How does a small protein hold on to a target that offers no pocket? The site on the complement C1q tumor necrosis factor-related protein 3-like protein of the oyster Saccostrea cucullata is a long helix, with a narrow stripe of hydrophobic side chains running between polar and charged ones. A binder has to cover the stripe while accommodating those neighbors. The structures and outcomes described here all come from computation, and none from measurement.

The target sequence is: MSLTNTVQTLTSNFQSLMKDVLTLKESTGSRISQLEAKVEDLKSENQRLDSELQRSKAKERNLSSLVASFQASLSNVSSLVNKSKKVGFSASVSSSESSWNSGALVFPSVITNEGNGYNPSTGIFTAPIAGMYVFFVNVQSYRSQTIFVDIVLNGSTKVRTMAWSNGNDYFDAGPNMVVLTIQKGDAVWITRHSGAGYYNDGPITTFSGFLIHM

The starting design, a 94-residue minibinder with three helices, is: GRALRRRARRLYRELQRLARELAGFDVDGKIDRLLDAIDALESDDDDDDRRRRRRRRERLMREADEIRREYERAERRIFRRAARLSRQYHRLMS

The predicted pose of the binder on its target:
């Protein structure tokens, strides 16, 4: 092969190859620009998705606060329902013989005992729920006899009443009442202050109480 | 010159090596597959899991950056060799 032919072949191949390299550069640049445009679209969409995620998280926090507020409201309603509970008792002495030997006078004949706070074996009312209560005692004396009784809260006298027949011709009665705000577990009973002349035939000598509100 | 003819033939072989490297450079294959994957994301708009959609887009963006860097490295390698061979060619012809 002649030198001239060798040089001509080299020059042709060189020129063709350099053209191909330039074509590659132009094609590569165009394709990379296309890819970068698509990447920018993806970035914009991710920013939109991030904004939506943050809004969703804020909504979740707001719902959590609403649930907590609803739970607090349900607790308040439960407390109000407890206020509507009925607590009330009435009991009497209906025996001609009495065994009142200690501080609390026992009224064994239960007329009513809603809430089960009154114990007819001990004569003691124990408050099953805290609240404002009315307590009432009536005592009737025999002829020419005297009885003084107290309504006590945890052993402390709150009110007193008496019945005294000053003659042989009649029975006397001594009612009294007290309104007390008391706690769950507080004890209320009737204690004898003095005398022993109460009328105890029938439901005349009585002890009662009831819850007004919690 | 017998020596000149040998230098010309050596340069010719080097040009053929670069031509083969250029012919084997797959510019479109990886880019086409990635663009197809990006276009397929539009049919995924019904997916309610925004975190999964976001992660898919981030993965494709990372793949795009890797392909771009791979392309640029390969392009620079080809151009460096082309520049070397161009200088050798012009020295031979002077």
């Amino acid at each position: 092969m002649s030198l001239t032919n060798t040089v001509q072949t080299l020059t042709s191949n060189f020129q063709s190859l350099m053209k191909d390299v330039l074509t590659l550069k132009e094609s590569t640049g165009s394709r990379i620009s296309q890819l970068e445009a698509k990447v920018e679209d993806l970035k914009s969409e991710n920013q939109r998705l991030d904004s939506e995620l943050q809004r969703s998280k804020a909504k979740e926090r707001n719902l959590s606060s609403l649930v907590a507020s609803f739970q607090a409201s349900l607790s308040n309603v439960s407390s109000l329902v407890n206020k509507s509970k009925k607590v009330g008792f009435s009991a009497s002495v209906s025996s001609s013989e009495s065994s009142w030997n200690s501080g609390a006078l026992v009224f064994p004949s239960v007329i009513t005992n809603e809430g089960n706070g009154y114990n007819p074996s001990t004569g003691i009312f124990t408050a099953p729920i805290a609240g404002m209560y009315v307590f009432f005692v009536n005592v009737q004396s025999y002829r020419s006899q005297t009885i003084f009784v107290d309504i006590v809260l945890n052993g402390s006298t709150k009110v007193r009443t008496m019945a005294w027949s000053n003659g042989n011709d009649y029975f006397d009665a001594g009612p009294n009442m007290v309104v007390l705000t008391i706690q769950k577990g507080d004890a209320v009973w009737i204690t004898r202050h003095s005398g022993a002349g109460y009328y105890n035939d029938g439901p005349i000598t009585t002890f009662s109480g009831f819850l007004i509100h919690m | 010159g017998r020596a000149l003819r040998r230098r010309a033939r050596r340069l010719y072989r080097e040009l053929q090596r670069l031509a083969r490297e250029l012919a084997g450079f797959d510019v479109d294959g990886k880019i086409d597959r990635l663009l197809d994957a990006i276009d397929a994301l539009e049919s995924d708009d019904d997916d309610d899991d925004r975190r999964r959609r976001r992660r898919r887009r981030e993965r494709l963006m990372r793949e795009a950056d890797e392909i771009r860097r791979e392309y640029e490295r390969a392009e620079r390698r080809i151009f460096r060799r082309a520049a070397r061979l161009s200088r050798q060619y012009h020295r031979l012809m002077s």

What happens when the binder trades two arginines in R5L/R53Q? Arg5, in the first helix, only grazes the target's Met1, Leu3 and Thr6. Arg53, in the third, rests on the target's Leu49, close to the like charge of its Arg48. The mutant ranks higher than the start and becomes the best design so far. Leu5 packs against the target's Thr6, Gln53 just brushes Leu49, and contacts shift along the first helix. Better packing and relief of charge repulsion are both plausible causes, but neither mutation is tested alone.

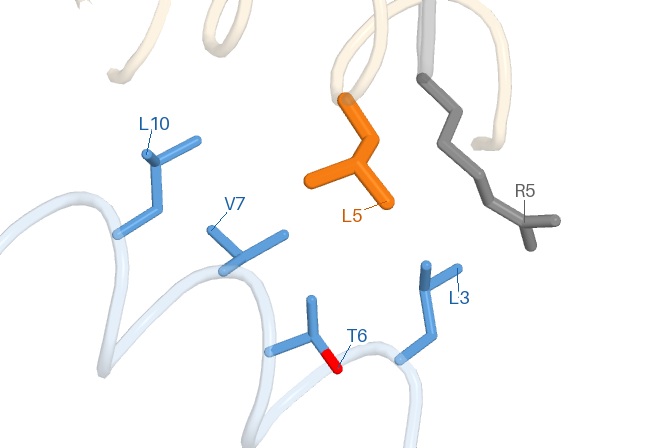
R5L near the target's Leu3, Thr6, Val7 and Leu10, with the old binder laid onto the new pose, the old side chain in gray, the new one in orange and target residues in blue. Each close-up shows one of several predicted models, with close polar atoms joined by dashes; the text goes by what most predictions agree on, which may be fewer bonds.

What does L41M do in the second helix? The binder's Leu41 makes only glancing contact with the target's Leu42. The ranking hardly moves, and leucine stays. Met41 finds no lasting contact with the target, which suggests that this position is too peripheral for a more flexible hydrophobic chain to matter.

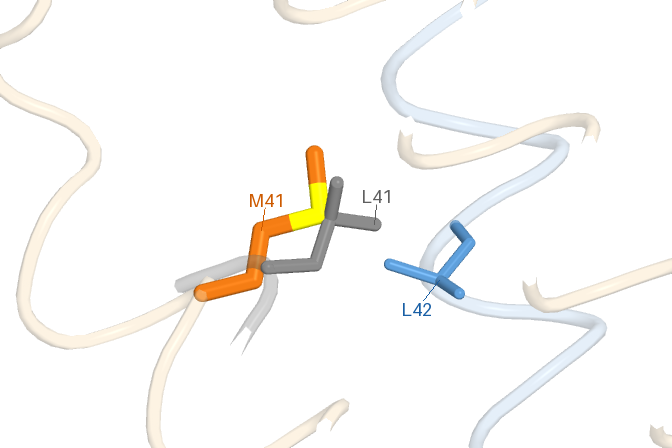
L41M beside the target's Leu42.

How does the first helix respond to A19Q? The binder's small Ala19 sits against the target's Leu17. This mutant ranks level with the best design so far and is set aside. Gln19 keeps that contact and adds a hydrogen bond to the backbone of the target's Asn13. Such a bond may do little more than replace those the two groups could make with water.

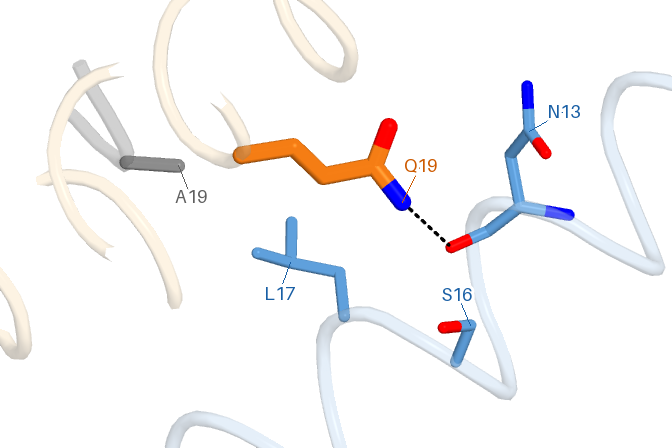
A19Q with the target's Asn13, Ser16 and Leu17.

What comes of introducing an aromatic ring with L15F? The binder's Leu15 lies on the hydrophobic stripe, against the target's Phe14, Leu17 and Met18. The modelled interface is about as good as before, so leucine is retained. Phe15 meets the same residues, while the binder's Ala82 loses touch with Met18. Either hydrophobic side chain seems able to cover this patch.

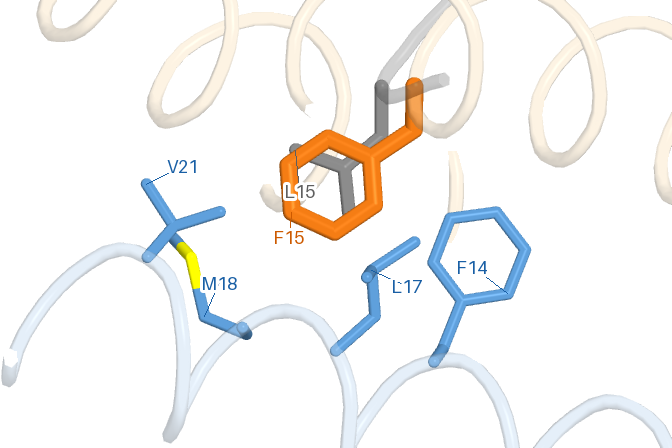
L15F among the target's Phe14, Leu17, Met18 and Val21.

What if one side chain shrinks and another grows, as in L5A/A8R? The binder's Leu5 leans on the target's Thr6, and its Ala8 scarcely reaches the target's Leu10. The pair leaves the ranking essentially unchanged and is not kept. Ala5 has no stable contact, but Arg8 lies against the target's Val7 and Leu10, presumably using the hydrocarbon part of its chain. Gains and losses may cancel, and leucine at position 5 appears dispensable in this combination.

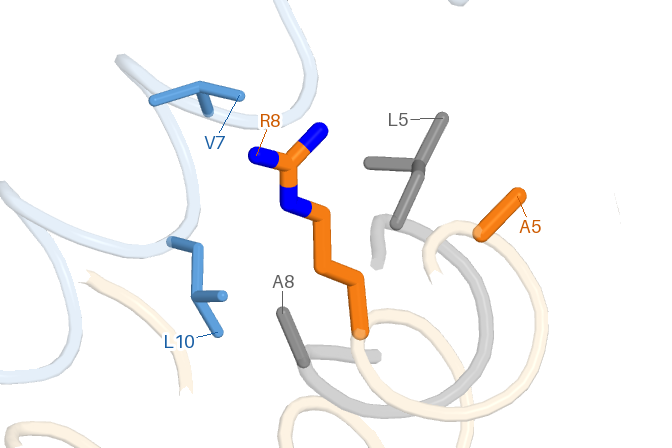
A8R and L5A, with the old binder laid onto the new pose and the target's Val7 and Leu10 drawn.

Does removing a side chain with E58G make a difference? Glu58, in the binder's third helix, is only just in reach of the target's Asn46. The mutant ranks about the same, and glutamate stays. Gly58 is similarly marginal, so there was probably little interaction to lose. Glycine generally destabilizes helices, but no such cost shows here.

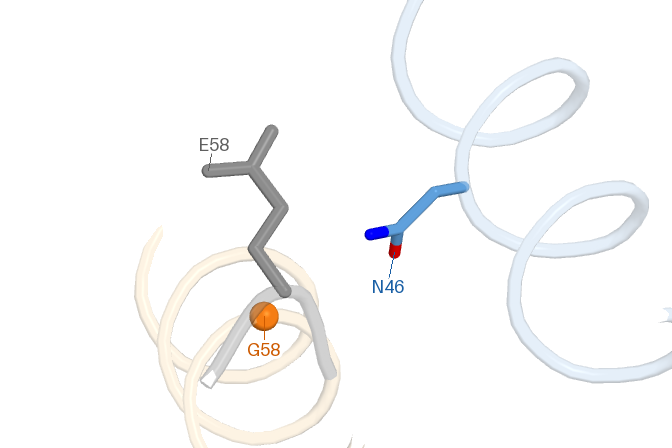
E58G near the target's Asn46.

How does R68Y fare farther along that helix? In the best design so far, the binder's Arg68 only skims the target's Ile32 and Glu36. The modelled interface improves, and the mutation is carried forward. Tyr68 packs against the target's Ile32, Leu35 and Glu36. Elsewhere, the binder's Glu75 gains a salt bridge to the target's Lys25, and its Asp28 settles against the target's Thr28. A broad ring probably covers this hydrophobic stretch better than a flexible, charged arginine can.

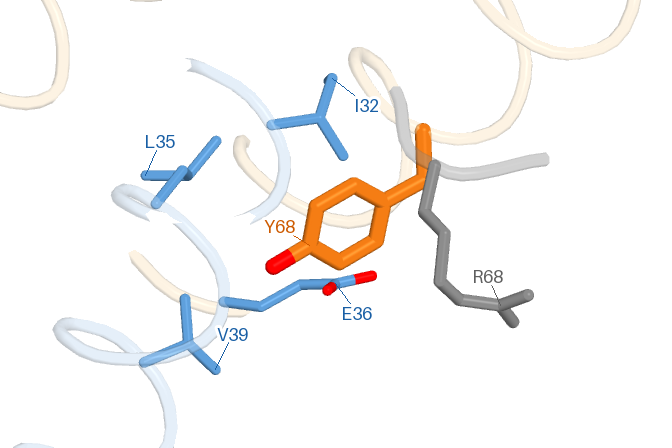
R68Y with the target's Ile32, Leu35, Glu36 and Val39.

What is the effect of G1Q/V27L? The binder's Gly1 lightly touches the target's Leu3, and Val27, early in the second helix, rests on the target's Thr28. There is no real change in rank, and neither mutation is adopted. Gln1 stays on the fringe and Leu27 meets the same threonine, while the binder's Asp28 loses its packing there and its Tyr71 loses a hydrogen bond to the backbone of the target's Lys25. The added bulk appears to reach no new surface.

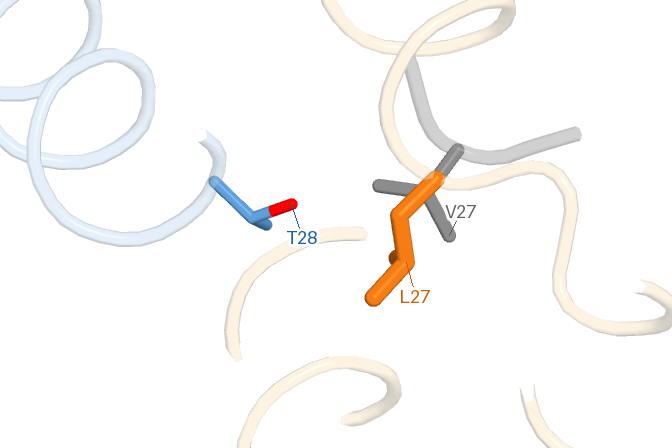
V27L against the target's Thr28.

What happens when D28P puts proline near the start of the second helix? The binder's Asp28 both packs against and hydrogen-bonds to the target's Thr28. This mutant ranks higher and takes over as the best design so far. Pro28 gives up the hydrogen bond but lies against the target's Thr28 and Arg31. The binder's Leu22 gains contact with the target's Val21, and its Phe25 with Leu24 and Thr28, although its Tyr71 loses the bond to the backbone of Lys25. Proline often suits a helix's first turn, and here it may steady the preceding loop while supplying a nonpolar surface.

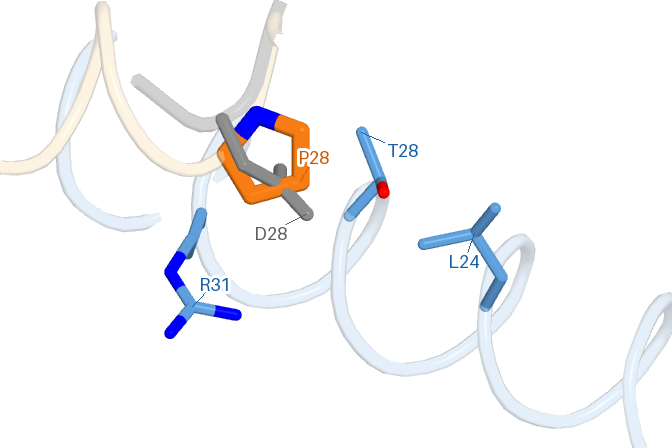
D28P with the target's Leu24, Thr28 and Arg31.

How much does D39A matter? Asp39, in the binder's second helix, forms a salt bridge with the target's Lys38. The modelled interface neither improves nor deteriorates appreciably, and aspartate remains. Ala39 makes no persistent contact. The binder's Arg54 gains contacts with the target's Asn46, while its Glu42 comes near the like charge of the target's Asp41. The bridge may be worth little because water competes for both charges, or the other shifts may mask its loss.

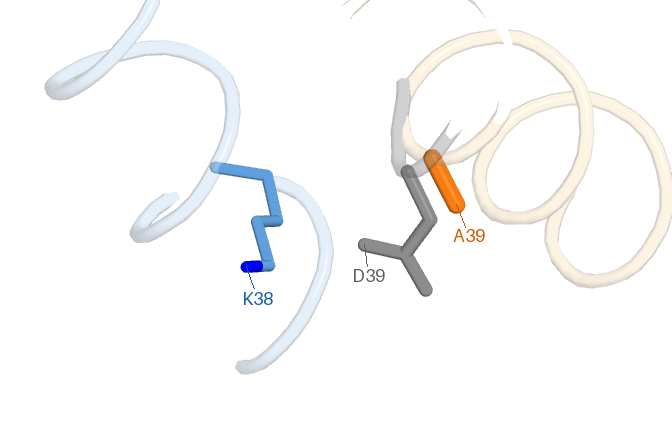
D39A opposite the target's Lys38.

What does the branched side chain of M61I bring? Met61, in the binder's third helix, lies across the target's Val39, Leu42 and Lys43. The mutant ranks alongside the best design so far without displacing it. Ile61 touches the same residues, suggesting that hydrophobic coverage counts for more here than exact shape.

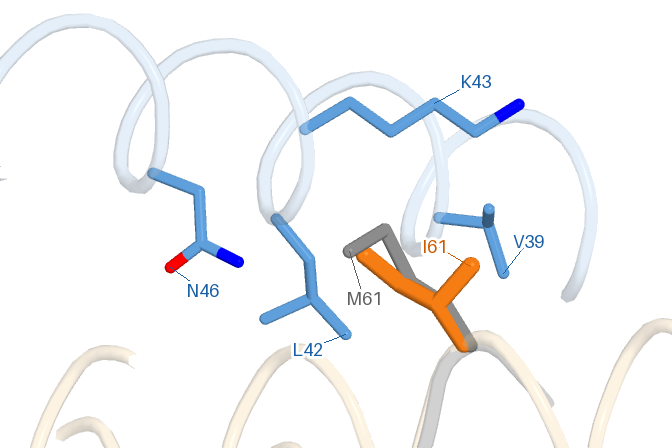
M61I among the target's Val39, Leu42, Lys43 and Asn46.

How does G1S affect the binder's tip? Gly1 has only a faint contact with the target's Leu3. The ranking holds steady, and glycine is kept. Ser1 is just as loosely engaged, as glutamine was, probably because the end of the chain lies mostly outside the interface.

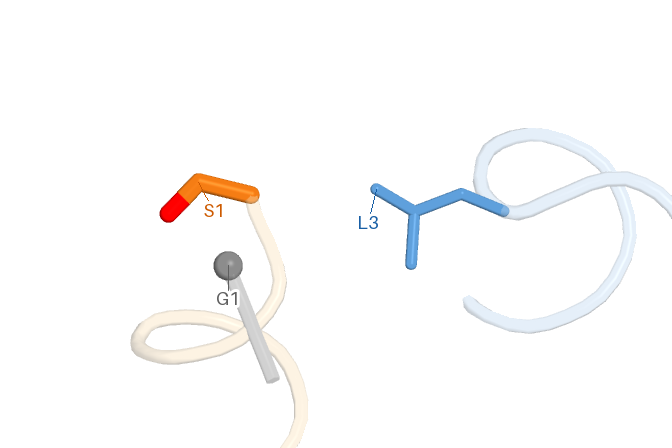
G1S near the target's Leu3.

What does R9Y do to the first helix's contacts? The binder's Arg9 already lies against the target's Leu10. This mutant ranks about equal and is not taken forward. Tyr9 packs on that same leucine and gains no other partner. Unlike the ring at position 68, it seems only to replace a contact that arginine was making adequately.

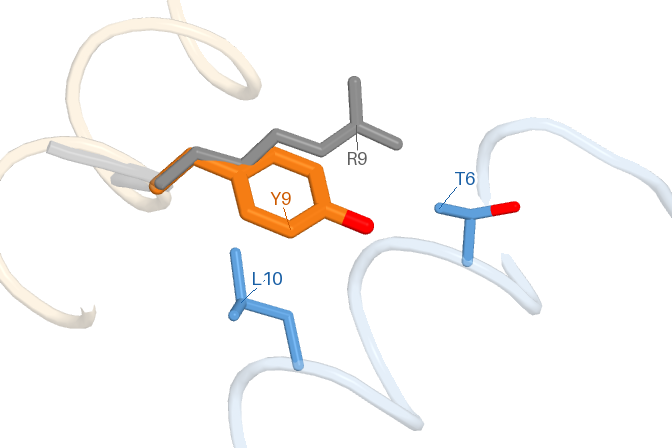
R9Y with the target's Thr6 and Leu10.

What follows when Y68F removes a hydroxyl group? The binder's Tyr68 covers the target's Ile32, Leu35 and Glu36. The modelled interface is comparable, so tyrosine stays. Phe68 preserves those contacts and also reaches the target's Val39. This supports the inference that the advantage over arginine comes from the ring, with little help from the hydroxyl.

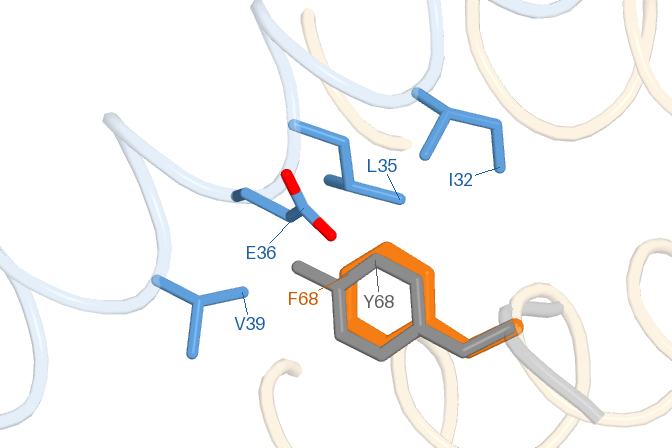
Y68F with the target's Ile32, Leu35, Glu36 and Val39.

What results from shortening two side chains in Y12N/E75D? The binder's Tyr12 spreads over the target's Leu10, Asn13 and Phe14, and its Glu75 pairs with the target's Lys25. The rank is much the same, and both original residues are retained. Asn12 swaps the packing for a hydrogen bond to Asn13, and Asp75 has no steady partner. The binder's Leu4, Leu11 and Leu15 pick up contacts as others fall away. That rearrangement may compensate, but the contacts do not clearly explain why the losses cost so little.

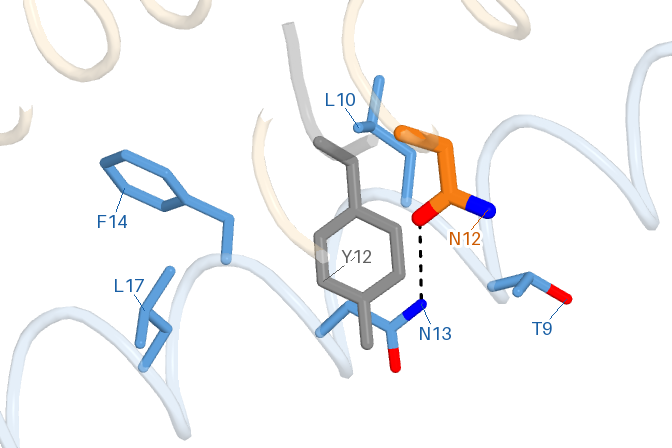
Y12N with the target's Thr9, Leu10, Asn13, Phe14 and Leu17.

The best design overall carries R5L/D28P/R53Q/R68Y. It ranks far higher than the start, and its interface is predicted with confidence.

Its sequence is: GRALLRRARRLYRELQRLARELAGFDVPGKIDRLLDAIDALESDDDDDDRRRQRRRRERLMREADEIYREYERAERRIFRRAARLSRQYHRLMS

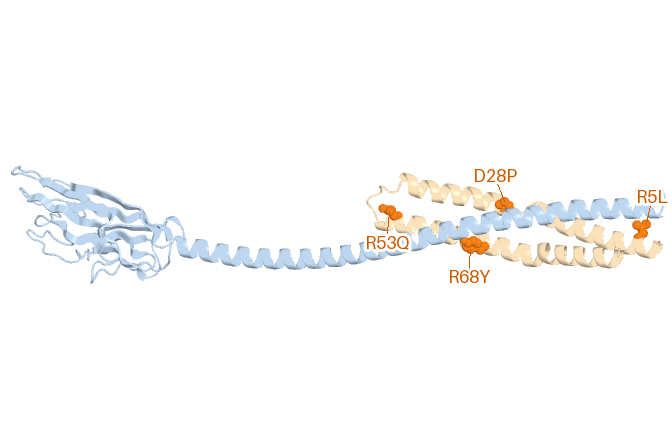
The whole final complex, with the target in pale blue, the binder in pale orange and the side chains that differ from the start as orange spheres.

What, then, does this target want from a binder? The predictions favor continuous nonpolar coverage of its stripe. Leucine or phenylalanine at binder position 15 covers the target's Phe14, Leu17 and Met18, and methionine or isoleucine at 61 covers its Val39 and Leu42. Between them, the binder's Leu22, Phe25, Ile31, Leu35, Ile38 and Phe79 extend the modelled packing, though none is varied here. The clearest preferences are an aromatic ring at 68, over the target's Ile32 and Leu35, and proline at 28, against its Thr28 and Arg31. Leucine at 5 and glutamine at 53 are favored as a pair.

The predictions argue against leaving a loosely engaged arginine at 68, and possibly against a positive charge at 53, near the target's Arg48. They give little reason to enlarge side chains that reach no new surface, or to rely on a single added hydrogen bond or flanking salt bridge for predicted affinity.